Mutating a minibinder against an HxlR family regulator

The binder covered a mostly helical surface of its target, an HxlR family DNA-binding transcriptional regulator from Halobacteria. Methionine, leucine and phenylalanine side chains formed a hydrophobic patch there, bordered by a short loop, with arginines toward one edge and acidic residues toward another. Every structure and outcome described here came from a computer prediction, and none was measured at the bench.

Target sequence: MSKSDRAETQHNHRMSTVFSLLGKAHTLAILKEFVLDDDAPIRFGELEDELDISPNTLSRRLDELVEAGFLERTQYDEIPPRVEYEMTQMLNDLEPMFRELDEWMDRYCSE

Starting binder, 65 residues: SEEEEEEDLPEEEREENRRYRREHGPYILLLARLVARRILRRGGDPDLARRVLQAGIDFYREARQ

Predicted structure:
């Protein structure tokens, strides 16, 4: 096996892991908050309020999304501490696909 | 701690994930198609586009189980 074949195999494994994460509840809704709305940093509490999601589930999904490279987390030294998330360039590159998918869903699934 | 208790979450969460995958399988497959198409339209690596599409197909197939 060449070095090219090994790198290709590693990329396929990571890609399967990304798709598995996309298939967990709330993941797509969280990603859409970043790509389809204002891309300003979003706080944990704002996501919790907007998505009607339990804080434990939201915390796990955000951790997984940061680990997968979709989001960056920033904690500010304030009292009390403020934690914010923003999309990475990897997620930002998906914006046009998310827009097309939302239009498709609106046409075929909103009724 | 609460964090340790999250790892033992009940069957309800696992069932929610299964239902979510069945409901969103076609959506995720379409996402894979659009990503692959955009790679090709931008002159990107055709092998990468094929792998993206195949990962979406594999996910969709598994979600139907």
């Amino acid at each position: 096996m060449s070095k090219s074949d090994r790198a290709e195999t590693q990329h396929n494994h990571r890609m399967s892991t990304v798709f598995s994460l996309l298939g967990k509840a709330h993941t797509l809704a969280i990603l859409k908050e970043f790509v389809l709305d204002d891309d300003a940093p979003i706080r944990f509490g704002e996501l919790e309020d907007e998505l009607d999601i339990s804080p434990n589930t939201l915390s796990r999904r955000l951790d997984e999304l940061v680990e997968a490279g979709f989001l960056e987390r920033t904690q500010y030294d304030e009292i009390p501490p403020r934690v914010e998330y923003e999309m990475t360039q990897m997620l930002n590159d998906l914006e046009p696909m998310f827009r097309e998918l939302d239009e498709w869903m609106d046409r075929y699934c909103s009724e | 701690s609460e964090e340790e208790e999250e790892e033992d979450l009940p069957e309800e969460e696992r069932e929610e994930n299964r239902r979510y995958r069945r409901e969103h399988g076609p959506y995720i497959l379409l996402l894979a198609r659009l990503v692959a198409r955009r790679i090709l339209r931008r002159g990107g690596d055709p092998d990468l586009a094929r792998r993206v599409l195949q990962a979406g197909i594999d996910f969709y197939r598994e979600a139907r189980q």

The binder's second helix made most of the starting interface. Its Glu13 paired with target Arg60 and Arg61, its Tyr20 lay against the loop at target Lys24 and Ala25, and its Tyr27 to Val35 stretch covered much of the hydrophobic patch. The third helix lay over target Met15 and Phe19. Each step mutated the incumbent, meaning the best design so far, and was judged against it. All mutations were in the binder.

1. E6D left the expected binding about the same, and the starting design remained the incumbent. Binder Glu6, in the first helix, had no stable contact, and the shorter aspartate only grazed target Lys24. Keeping the charge at such a peripheral site probably changed little.

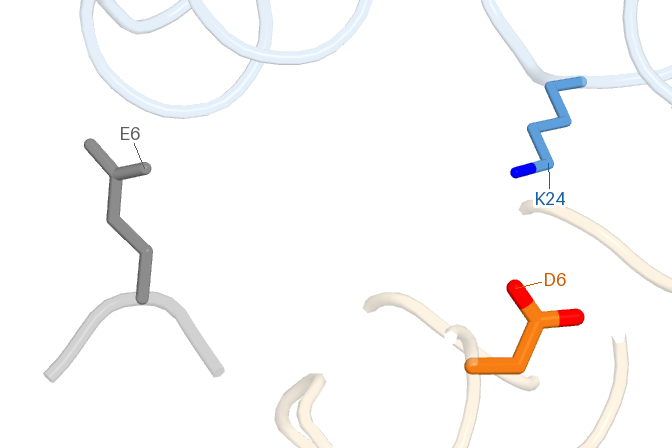
E6D beside target Lys24, with the old binder overlaid on the new pose, the old side chain gray, the new one orange and the target blue. These views use one predicted model apiece and draw its polar contacts as dashes; the discussion ignores those that don't recur across predictions.

2. E2F was expected to give a stronger binder and was carried forward. Binder Glu2 had made no lasting contact, while the phenylalanine brushed target Ser20, to which binder Glu5 gained a hydrogen bond. Binder Leu31 and Arg51 lost their packing on target Met97 and Met15, respectively. The ring's own contact was so light that the benefit may have come from how the first helix settled.

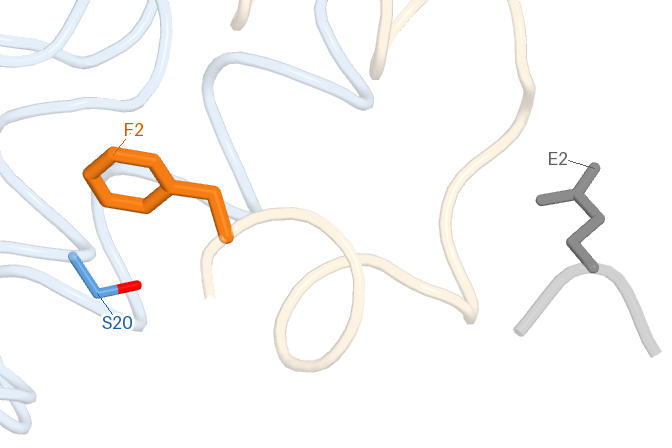
E2F beside target Ser20, with the old binder overlaid on the new pose.

3. With N17D and L30F, a much weaker binder was expected. In the incumbent, Asn17 had touched target Lys24 and hydrogen bonded to the backbone of target Ala25, while Leu30 had rested on target Leu101 and Trp104. The variant could not be placed reliably on the target. Aspartate lacks asparagine's side-chain hydrogen bond donor, and phenylalanine needs more room than leucine, so either could have been responsible.

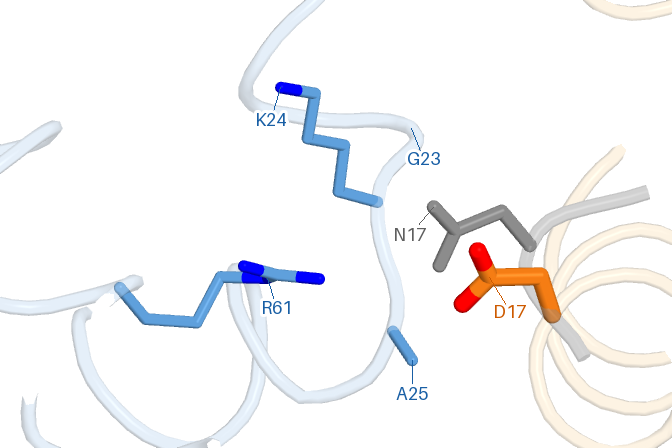
N17D with target Gly23, Lys24, Ala25 and Arg61.

4. E13L, R38L, V52F and F59I together were expected to weaken binding greatly. Binder Glu13 had formed salt bridges with the target's arginines, and binder Arg38 and Val52 had met target Met97 and Met15, respectively. Binder Phe59 had covered target Phe19 and Gly23. No dependable complex emerged, perhaps because charge pairing was removed just as the third helix's packing face was reshaped.

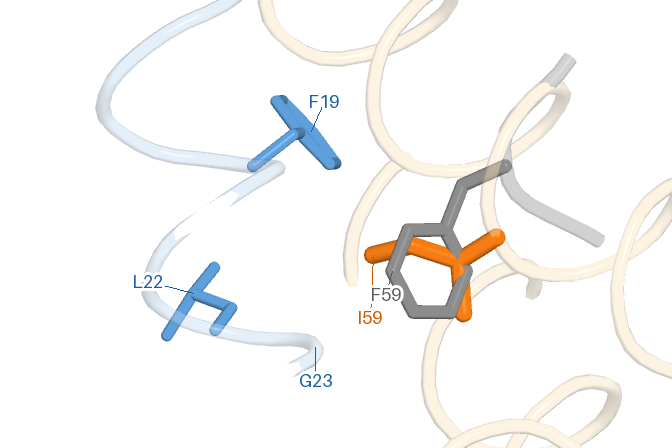
F59I overlaid on the earlier pose, with target Phe19, Leu22 and Gly23.

5. The variant with P10D, L34R, R37Y and V52I was expected to be a far weaker binder. Binder Pro10 had no regular partner, but binder Leu34 had lain against target Met97, Glu100 and Leu101, with Arg37 forming a salt bridge to that glutamate and Val52 touching target Met15. The new binding mode was uncertain. A charge on the hydrophobic face and the loss of the salt bridge were both plausible costs.

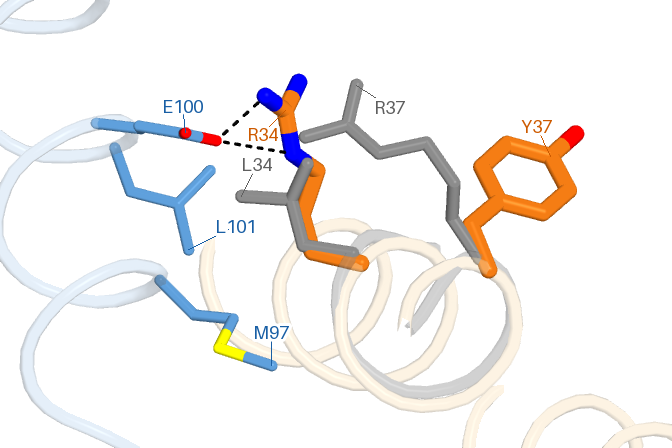
L34R and R37Y with target Met97, Glu100 and Leu101.

6. Combining E5L, Y27W, L34Y and F59V made the expected binding much weaker. Binder Tyr27 had nestled among target Leu28, Phe98, Leu101 and Met105 while hydrogen bonding to target Lys32 and Asp102. Tryptophan lacks its hydroxyl, and leucine cannot reproduce binder Glu5's bond to target Ser20. With the packing residues at binder positions 34 and 59 also changed and no trustworthy pose, the cause stayed open.

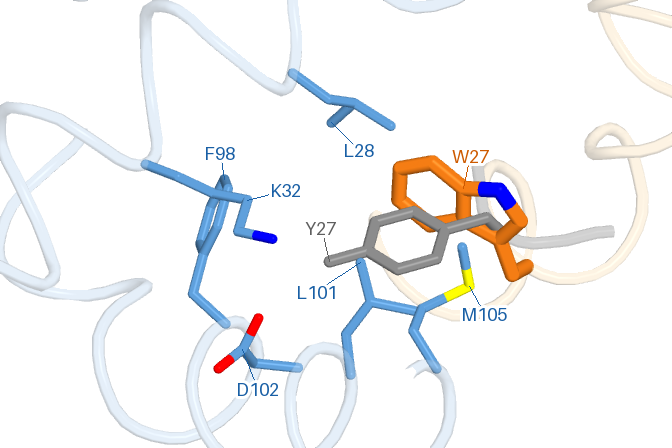
Y27W among target Leu28, Lys32, Phe98, Leu101, Asp102 and Met105.

7. G56Q was expected to produce a much weaker binder. Binder Gly56, in the third helix, had sat just within reach of target Phe19, and the glutamine variant found no convincing placement. Glycine lets a helix approach its neighbor closely, so there was probably too little space for a long polar side chain.

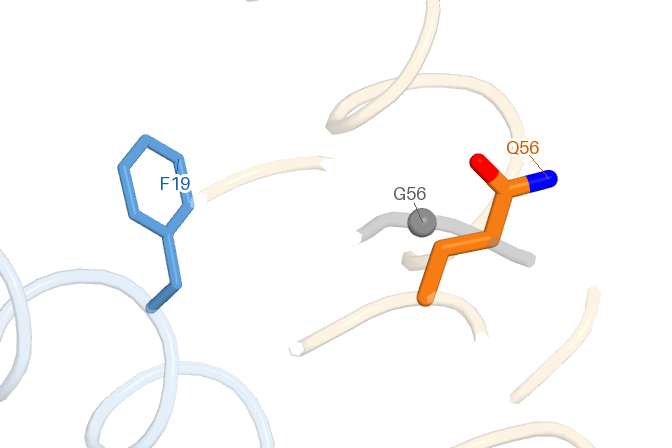
G56Q next to target Phe19.

8. For R21Q, Y27V, R37N and A55W, the expectation was a far weaker binder. Binder Arg21 had bonded to the backbone of target Gly23, Arg37 had paired with target Glu100, and Ala55 had fitted against target Met15 and Phe19. The new contacts could not be established. Valine would probably leave much of binder Tyr27's site empty and tryptophan might crowd position 55, while the shorter replacements for the arginines might miss their partners.

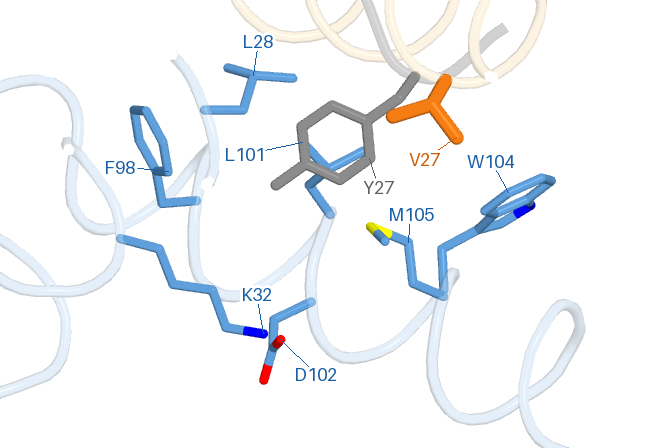
Y27V with target Leu28, Lys32, Phe98, Leu101, Asp102, Trp104 and Met105.

9. E16L, H24G, L30N and F59V gave a design expected to bind much more weakly. Binder Glu16 had hydrogen bonded to target His26, and binder His24, Leu30 and Phe59 had leaned on target Leu28, Leu101 and Phe19, respectively. The prediction settled on no clear arrangement. Each mutation removed polar bonding capacity or packing surface, and glycine may also have loosened the second helix.

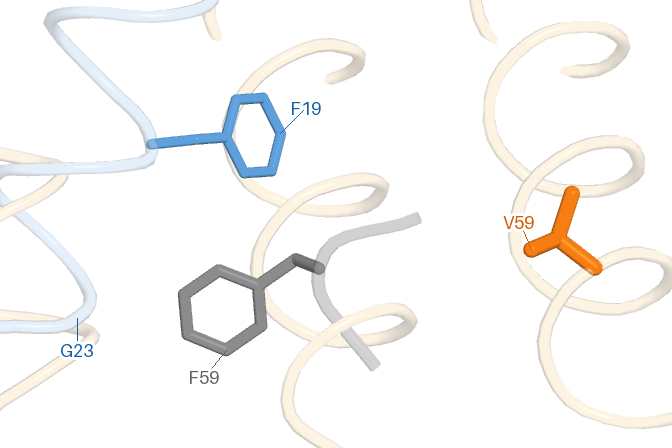
F59V overlaid on the earlier pose, with target Phe19 and Gly23.

10. L34R was expected to make a far weaker binder. Binder Leu34 had packed against target Met97, Glu100 and Leu101, whereas the arginine variant had no well-defined position. Although the nearby glutamate offered an opposite charge, burying arginine against methionine and leucine likely cost more than pairing could repay. This mutation alone could have accounted for step 5, though that did not clear its companions.

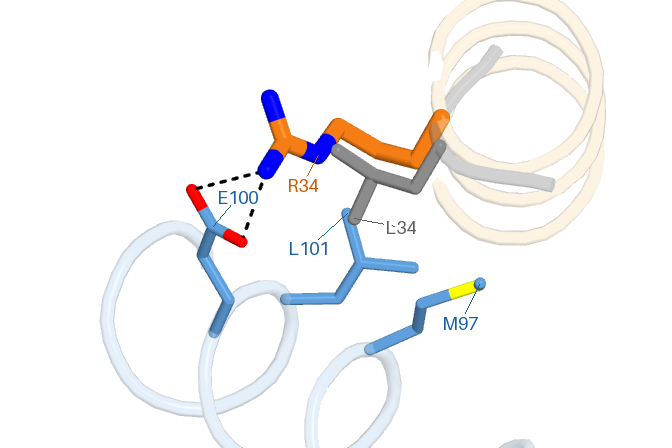
L34R with target Met97, Glu100 and Leu101.

11. Pairing E6A with L30F led to much weaker expected binding. Binder Glu6 had only skimmed target Lys24, while Leu30 had sat against target Leu101 and Trp104. The variant's placement was again unreliable. L30F, shared with step 3, was the likelier culprit, perhaps through crowding, but it was never tested alone.

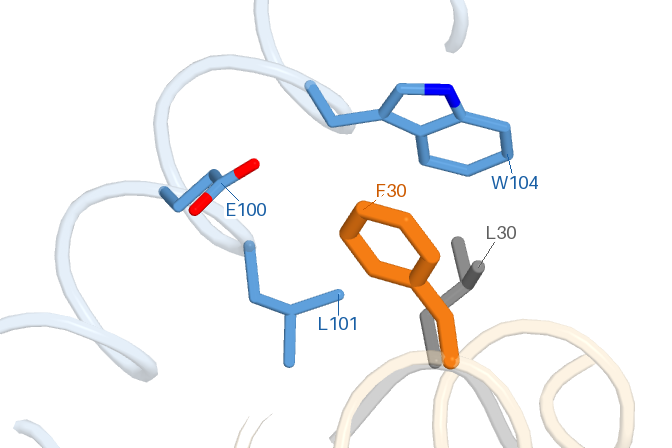
L30F with target Glu100, Leu101 and Trp104.

12. With E7A, E11P, G25A and E62R, a stronger binder was expected, and this design became the incumbent. Binder positions 7, 11 and 25 had no persistent target contact before or after. Binder Arg62, unlike the glutamate it replaced, just reached target Ser16 and Ser20. Binder Phe2 now packed against target Ser20, while Leu31 lost target Leu101. These contacts did not explain the gain. Proline near a helix start and alanine replacing a helical glycine can stabilize a fold, but no mutation could be credited individually.

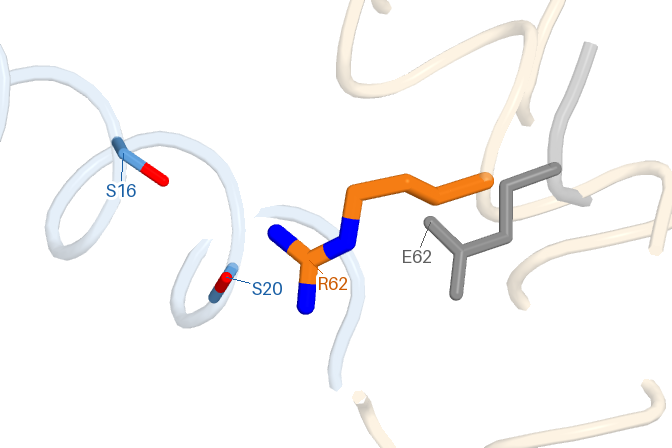
E62R with target Ser16 and Ser20.

13. F2R and E16M were expected to yield a much weaker binder. Binder Arg2 still met target Ser20, and Met16 kept the contact with target Ala25. However, methionine lost the glutamate's hydrogen bond to target His26, and binder Glu5 lost its bond to target Ser20. Packing alone apparently could not replace these polar links.

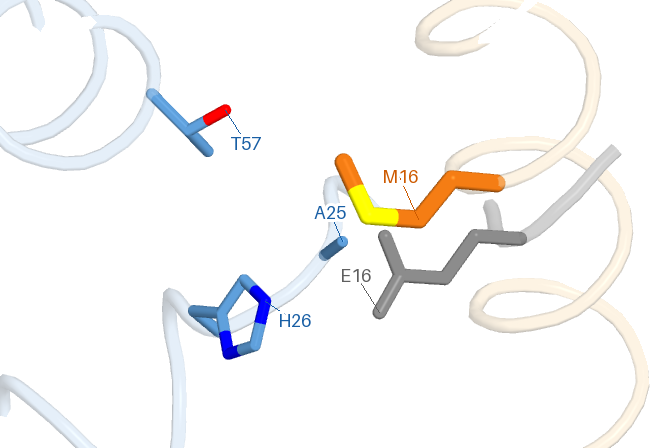
E16M with target Ala25, His26 and Thr57.

14. The variant with L30A and G56S was expected to be a stronger binder and took over as incumbent. Binder Ala30 kept target Leu101 but gave up Trp104, and binder Ser56 packed against target Phe19, which glycine had hardly reached. Binder Tyr27 recovered contact with target Leu28 and Lys32, including a hydrogen bond to the lysine. Serine may have filled a gap too small for glutamine, and alanine may have let the second helix settle, but their effects were not separated.

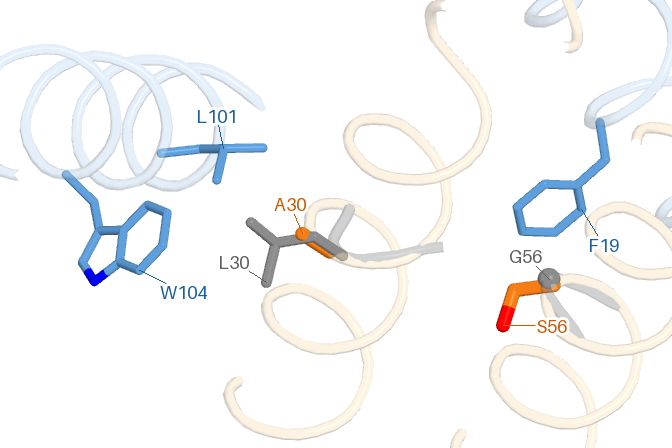
L30A and G56S with target Phe19, Leu101 and Trp104.

15. E13N plus L31F gave a design expected to bind more weakly. Binder Asn13 lost the salt bridges to target Arg60 and Arg61 and merely brushed Thr57. Binder Phe31 kept leucine's contacts with target Met97 and Phe98 and added Leu94 and Leu101. Meanwhile, target Leu28 lost its backbone bond with binder Tyr20 and its contact with binder His24, and binder Tyr27 stopped packing against target Lys32. The larger ring's reach, and a contact gained between binder Leu9 and target Arg60, apparently did not offset these losses.

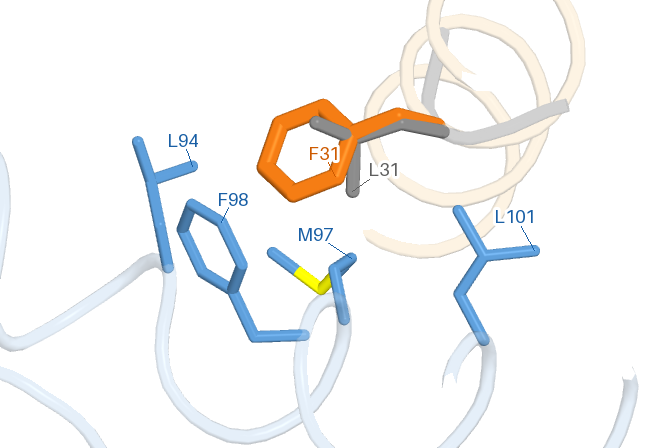
L31F among target Leu94, Met97, Phe98 and Leu101.

16. F2P and Y27W made the expected binding far weaker. Binder Pro2 still touched target Ser20. Binder Trp27 lay on target Leu101, Trp104 and Met105, abandoning tyrosine's packing with Leu28, Lys32 and Phe98 and its hydrogen bonds to Lys32 and Asp102. Binder Ala30 and Arg51 also lost their packing. The bulkier ring probably fitted the site poorly, although proline may have contributed.

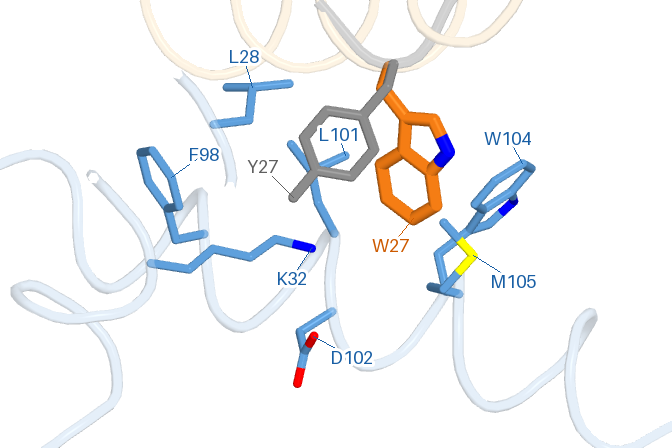
Y27W with target Leu28, Lys32, Phe98, Leu101, Asp102, Trp104 and Met105.

17. From R51F and F59N, a much weaker binder was expected. Binder position 51 traded target Met15 for Glu8, an unpromising partner for phenylalanine. Binder Asn59 retained target Phe19 but lost Gly23, and binder Tyr20 no longer packed against target Leu28. Poorer coverage of the hydrophobic patch was a reasonable explanation.

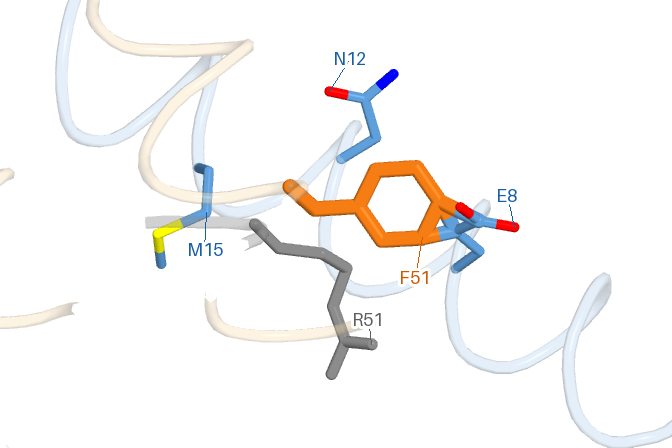
R51F with target Glu8, Asn12 and Met15.

18. Y20R was expected to weaken binding greatly, so the incumbent stood. Binder Tyr20 had spread across target Gly23, Lys24, Ala25 and Leu28 and hydrogen bonded to the backbone of that leucine. With arginine, no credible complex was predicted. A flexible cation probably could not replace the flat ring, especially beside a target lysine.

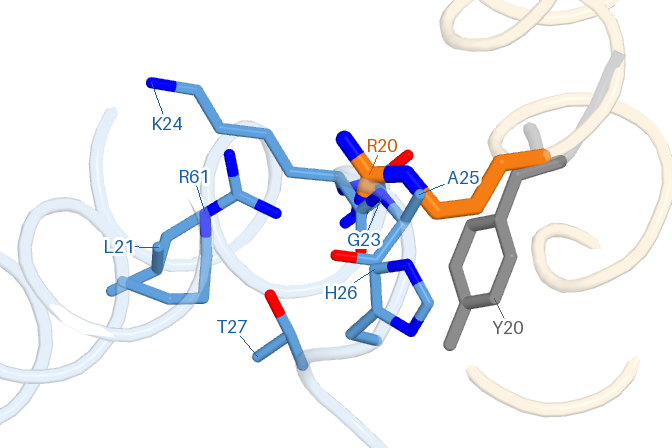
Y20R overlaid on the earlier pose, with target residues including Gly23, Lys24, Ala25 and His26.

The best design overall was the one from step 14, carrying E2F, E7A, E11P, G25A, L30A, G56S and E62R. It was expected to be a far stronger binder than the starting design, and its interface was predicted with confidence.

Final binder: SFEEEEADLPPEEREENRRYRREHAPYILALARLVARRILRRGGDPDLARRVLQASIDFYRRARQ

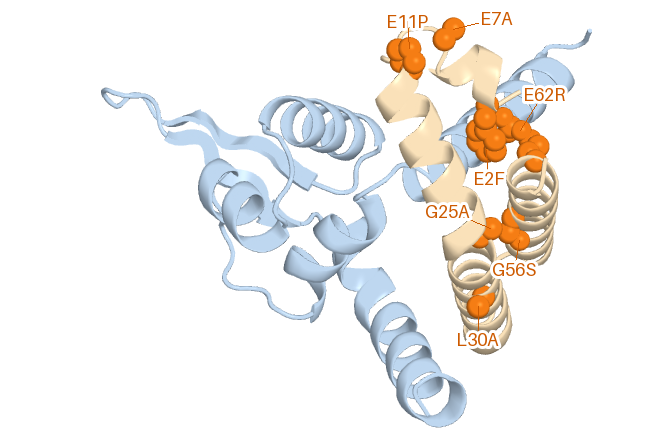
The whole final complex, with the target pale blue, the binder pale orange and the side chains that differ from the start as orange spheres.

For this target, the predictions favored a closely fitted hydrophobic face with polar bonds around it. Binder Tyr20 supplied a ring against the target loop, and Tyr27 combined packing with hydrogen bonds to target Lys32 and Asp102. Binder Ile28, Leu31, Leu34, Val35 and Phe59 provided nonpolar cover from target Phe19 across to Met97 and Leu101. Small side chains suited binder positions 30, 55 and 56. At the rim, the favored design kept Glu13 for the target's arginines, Glu16 for target His26 and Asn17 for the loop backbone, with Phe2 and Glu5 beside target Ser20.

The clearest things to avoid, each predicted to be costly on its own, were arginine at binder position 20 or 34 and glutamine at 56. Combined mutations argued less directly against larger rings at 27 and 30, replacing Phe59, and removing the rim's polar bonds. The predicted gains came from changes at or beyond the edge of the interface and from small residues within it, with the main anchors left in place.